The target is the protein GrpE from Listeria welshimeri serovar 6b: MSEKKNKKERLADEIEQEELNILDESEETVEEEATADALTEEQAKILELENKLDEVENRYLRMQADFENVKKRHIADRDASQKYRSQSLAEDLLPALDSFEKALATTSDQEEVKQILKGMEMVYNQILVAFEKEGIEVIPAVGEQFDPNFHQAVMQDSDENAASNEITAELQKGYKLKDRVIRPSMVKVNQ

The starting design is a minibinder of 65 residues: LEEILKYLKKFYDIVMNVYEKIKRRKDDDDDDDDDDDDDDDDLKFLAFLLNIFERIIRYIEKISQ

Backbone model:
């Protein structure tokens, strides 16, 4: 008696336990009244229980499908959030990059300073490589056709050697994160 | 030379401000989550940049005296 009860409690699947108890109870009741009508009631009870089982199974399958849909939606939302996670960091660092670029553009008569600037240019390129790994790219400008989605025209040029609507100078670098423009390039455009 | 130091110090100050912003955000968030791991990587990168540029700034200051 106690060993069988411990085994039931250890297995502790409440649904199977409840179903076994129901079947056991109904069989004892029907056996005492053993008539043709009792057998018909037994068959009606079996059909009712089978219908209830089907109903429970259909609810379980629907709940399982709903759970999978919620899970898929959570994964998709997380992936979308990860796609642009670097945007805030990039936006905060762009003014720093602008200052670094101005330092690199500075010239000096001292040969030792020129070697330092060369080393700094290598560090700048490493920062750009790190940005590319995060999906951050410099927007191409000089020699490109002006596109208001990527560039902001702040000056016009009248250069006979450049095509109409061609970018002739980059005044400030623009950046994009994957398919999203973080900051447009500020450019000079040929008329 | 002074213009180089001017722009490098501005770069350093901006990166330091971003570092402090992320560090305060991490210190206020005491739970383990995915954003905390990303903040650690960002802080390591920014600290690396700060260290390199502090050394460059100090070197240029020495040779510009």

The site is mostly helical. In its middle, GrpE offers nonpolar residues such as F100, A103, L117, M120 and I127, with charged ones such as R85, D92, E112 and E134 around them. The binder meets this surface with two helices. Every effect we discuss comes from comparing how interfaces score in predicted structures, so structures and outcomes alike are computed, not measured. Each candidate is made from, and judged against, the best design so far, which we call the parent sequence.

We begin with L8V in the binder's first helix and I63N in its second, and computed binding goes down. In the parent sequence, L8 rests against the target's F100, A103 and M120, and I63 against its E112. The candidate cannot be placed reliably, so we have no new contacts to read. A shorter side chain at 8 or a polar one at 63 could each cost packing.

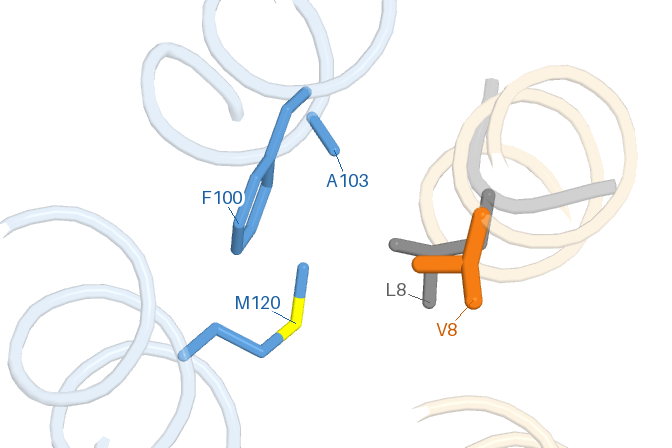
L8V beside the target's F100, A103 and M120, with the old side chain in gray, the new in orange and target residues in blue. Throughout, dashed lines are the polar contacts of just the one model drawn; the text counts only contacts that most of the models share.

Next come D41R and Y59R, both in the second helix. The modelled interface improves. D41 has no lasting partner, whereas R41 just reaches the target's E134, where a positive charge might suit better than a negative one. R59 keeps the tyrosine's contact with the target's I116 but gives up its hydrogen bond to E112. We cannot divide the credit, and both edits enter the parent sequence.

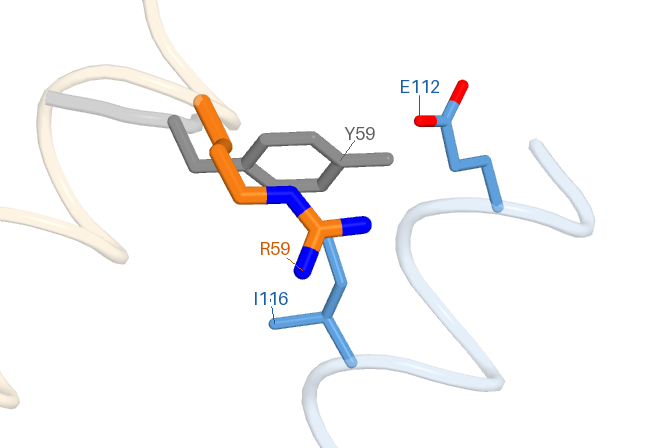
Y59R with the target's E112 and I116.

With I14V and K21Y in the first helix, the modelled interaction gets weaker. I14 normally lies against the target's P95 and A96, and K21 forms a salt bridge with its D92. No trustworthy complex emerges, but valine offers one carbon less and tyrosine has no positive charge, so either edit might be responsible.

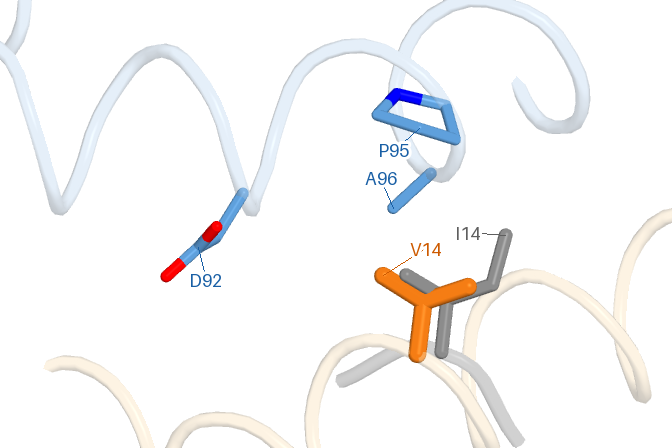
I14V near the target's D92, P95 and A96.

Now take L1Y, in the loop at the binder's tip, together with L8F. This pair is predicted to boost binding. L1 only grazes the target's Q110, while Y1 settles against it. L8 by now packs against just A103 on the target, but F8 reaches F100, A103, L117 and M120, as though the ring fills this nonpolar patch more fully. Both edits are carried forward.

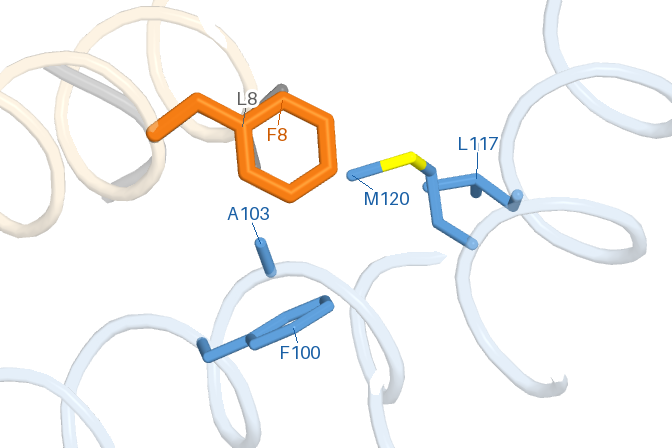
L8F among the target's F100, A103, L117 and M120.

A candidate with I4S and F53N, one edit in each helix, scores far below the parent sequence. I4 ordinarily covers the target's T106 and L117, and F53 its F100 and M120. The new binder has no dependable placement. Smaller, polar side chains probably leave that largely greasy surface poorly covered, though we cannot tell which loss matters more.

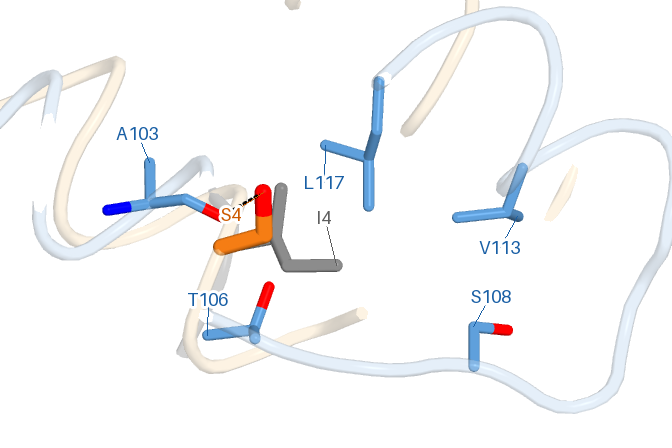
I4S with the target's A103, T106, S108, V113 and L117.

What about Y7V in the first helix and D38E in the second? Computed binding goes down sharply. Before the edits, Y7 lies across the target's S99, K102 and A103, and D38 makes a salt bridge with its R85. Afterwards the binder's position is uncertain. Valine may be too short to replace the ring, and glutamate, though still acidic, holds its charge farther out.

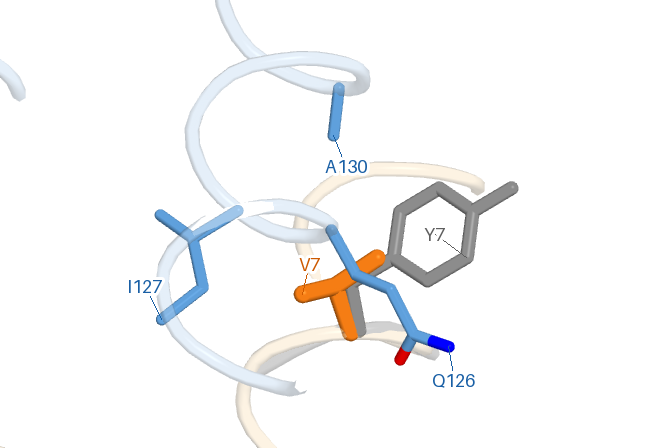
Y7V, with the old binder laid onto the new pose and the target's Q126, I127 and A130 drawn.

We turn to Y1M and K21R, and the modelled interaction gets much stronger. M1 keeps the tyrosine's contact with the target's Q110 and adds V113, perhaps because a flexible chain fits there more easily than a ring. R21 preserves the salt bridge to the target's D92. Elsewhere, the binder's Y7 trades packing against the target's S99 for a backbone hydrogen bond. The gain belongs to the pair, and both join the parent sequence.

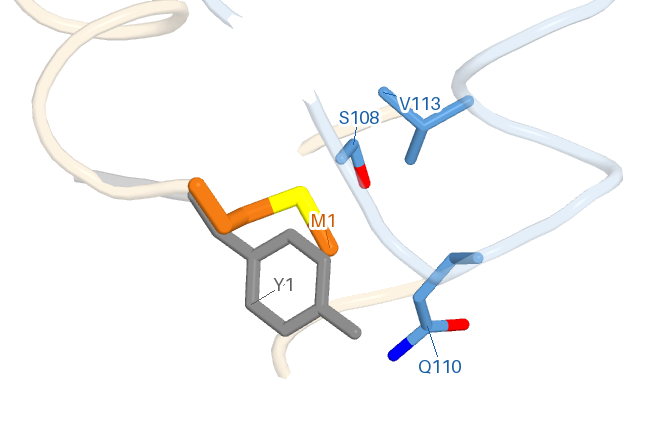
Y1M beside the target's S108, Q110 and V113.

F8L and K10E, both in the first helix, leave computed binding about level. Of the ring's target partners, L8 retains only A103, while E10 hydrogen-bonds to the target's S99, which K10 simply leans on. The binder's D38 also loses its salt bridge. Perhaps the gains offset the losses, or F8 matters less than its contacts suggest. The parent sequence stays.

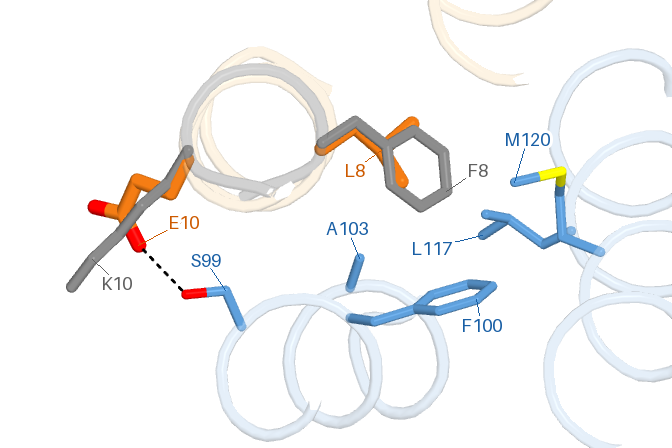
F8L and K10E with the target's S99, F100, A103, L117 and M120.

M1L and I63L alter opposite ends of the binder chain, and the modelled interface deteriorates. L1 holds on to the target's V113 but loses Q110, and L63 holds on to the target's E112 but loses V113. All these binder side chains are nonpolar, so shape and reach seem to count at this end of the site.

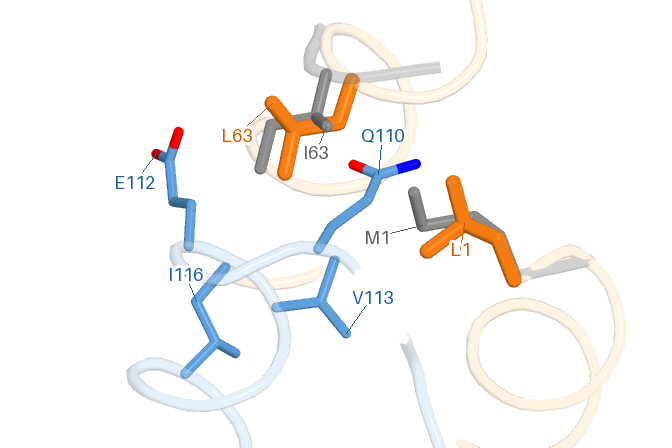
I63L and M1L near the target's Q110, E112, V113 and I116.

The combination of I22M, in the first helix, and F53W is predicted to diminish binding greatly. Position 22 only brushes the target's L89 with either residue. F53, however, sits against the target's F100 and M120, and W53 finds no stable contact at all. The binder's M1 also leaves its usual partners. A reasonable inference is that tryptophan is too bulky here and shifts the binder.

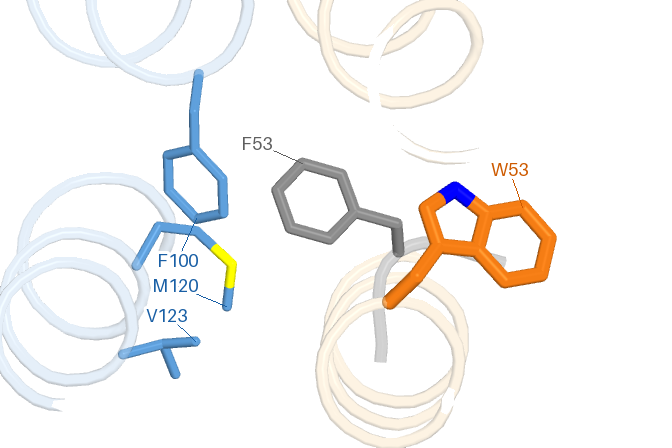
F53W with the target's F100, M120 and V123.

Pair R41D with I63L, and the candidate scores about the same as the parent sequence, which we keep. R41 forms a salt bridge with the target's E134 but also sits near its positive R85. D41 has neither interaction, so an attraction and a repulsion may vanish together. L63 again loses the target's V113, with no evident overall cost, hinting that M1L is the more harmful edit in the earlier pairing with I63L.

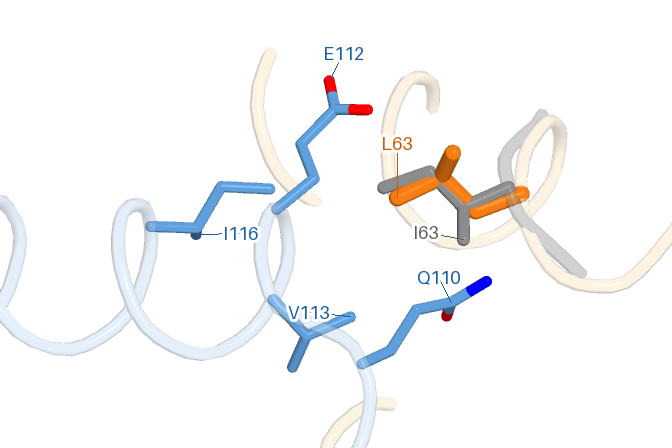
I63L beside the target's Q110, E112, V113 and I116.

When M1Y comes with I14F, the modelled interaction gets much weaker. In the parent sequence, M1 touches the target's Q110 and V113, and I14 its P95 and A96. The candidate's placement is too uncertain to show new contacts. Tyrosine at 1 undoes part of an earlier favorable pair, and a ring at 14 may crowd the target's helix, so both could contribute.

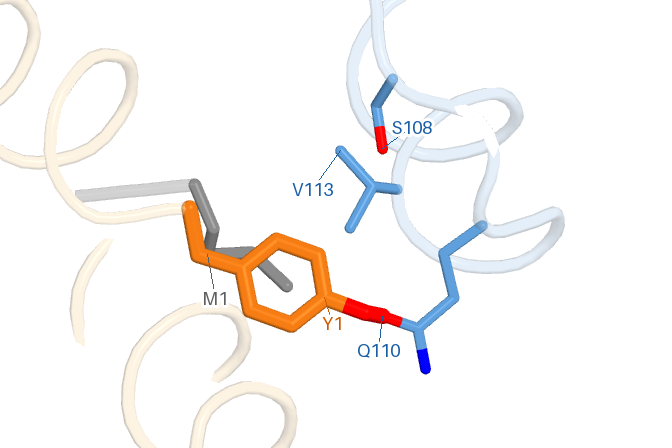
M1Y with the target's S108, Q110 and V113.

With K10E and K62R, the modelled interaction is essentially unchanged. E10 again replaces packing against the target's S99 with a hydrogen bond, while the binder's Y7 loses its backbone hydrogen bond to that serine, possibly an even trade. Position 62, in the second helix, does not engage GrpE steadily with either residue. Neither edit is kept.

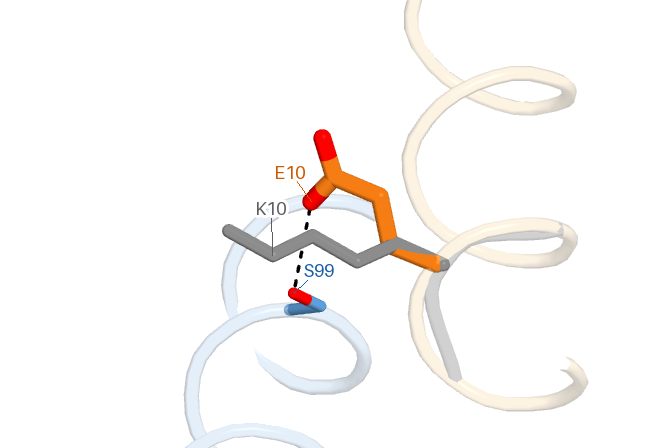
K10E and the target's S99.

Combining K10E with I63Y makes little difference to computed binding. The same exchange of hydrogen bonds occurs at the target's S99. Y63 still touches the target's E112, with I116 replacing V113 as its other partner. This edge of the site apparently has room for a ring, but the parent sequence stands.

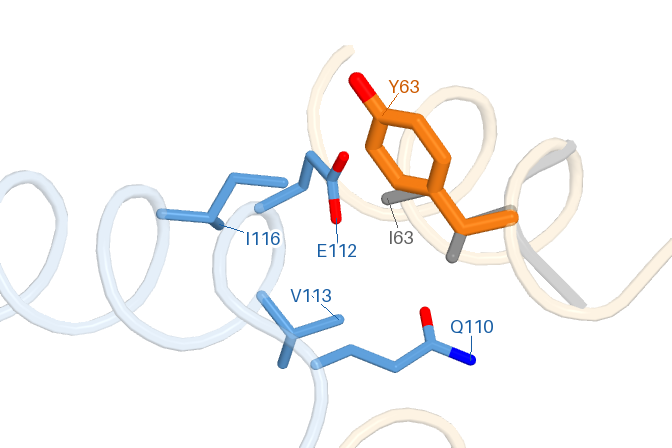
I63Y near the target's Q110, E112, V113 and I116.

Now consider Y7Q and D38Q. The modelled interface holds roughly steady, and the edits are not adopted. Q7 keeps the tyrosine's target partners, S99, K102 and A103, and hydrogen-bonds to S99. Q38 loses the salt bridge to the target's R85, but the binder's D35 forms one, which may compensate.

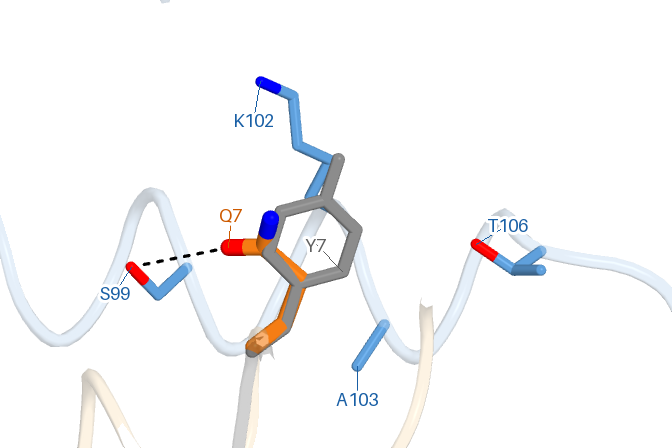
Y7Q with the target's S99, K102, A103 and T106.

The best design overall differs from the start by L1M, L8F, K21R, D41R and Y59R. It scores far above the starting design, and its interface is predicted with confidence. Here is its sequence: MEEILKYFKKFYDIVMNVYERIKRRKDDDDDDDDDDDDDDRDLKFLAFLLNIFERIIRRIEKISQ

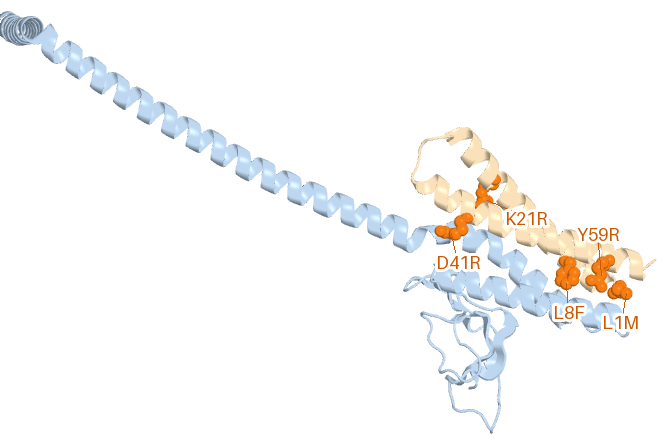
The whole final complex, with the target in pale blue, the binder in pale orange and the side chains that differ from the start as orange spheres.

So what does GrpE want from a binder? The predictions favor nonpolar cover for the middle of the site, supplied by the binder's I4, F8, F11 and I14 on one helix and F45, L49, I52, F53 and I56 on the other. Size appears to matter: isoleucine fares best at 14 and phenylalanine at 53, with smaller and larger replacements both turning up in poorer candidates. Toward the edges, the predictions favor a flexible methionine at 1, against the target's Q110 and V113, together with a positive arginine at 21, facing its D92. Binder positions 10, 41 and 62 look forgiving, 7 accepts glutamine as well as tyrosine, and 63 can take leucine or tyrosine. Because the edits come in pairs, individual blame remains an inference, but the predictions argue against small polar residues at 4, 53 and 63, valine at 7, 8 or 14, added bulk at 14 or 53, and losing the positive charge at 21.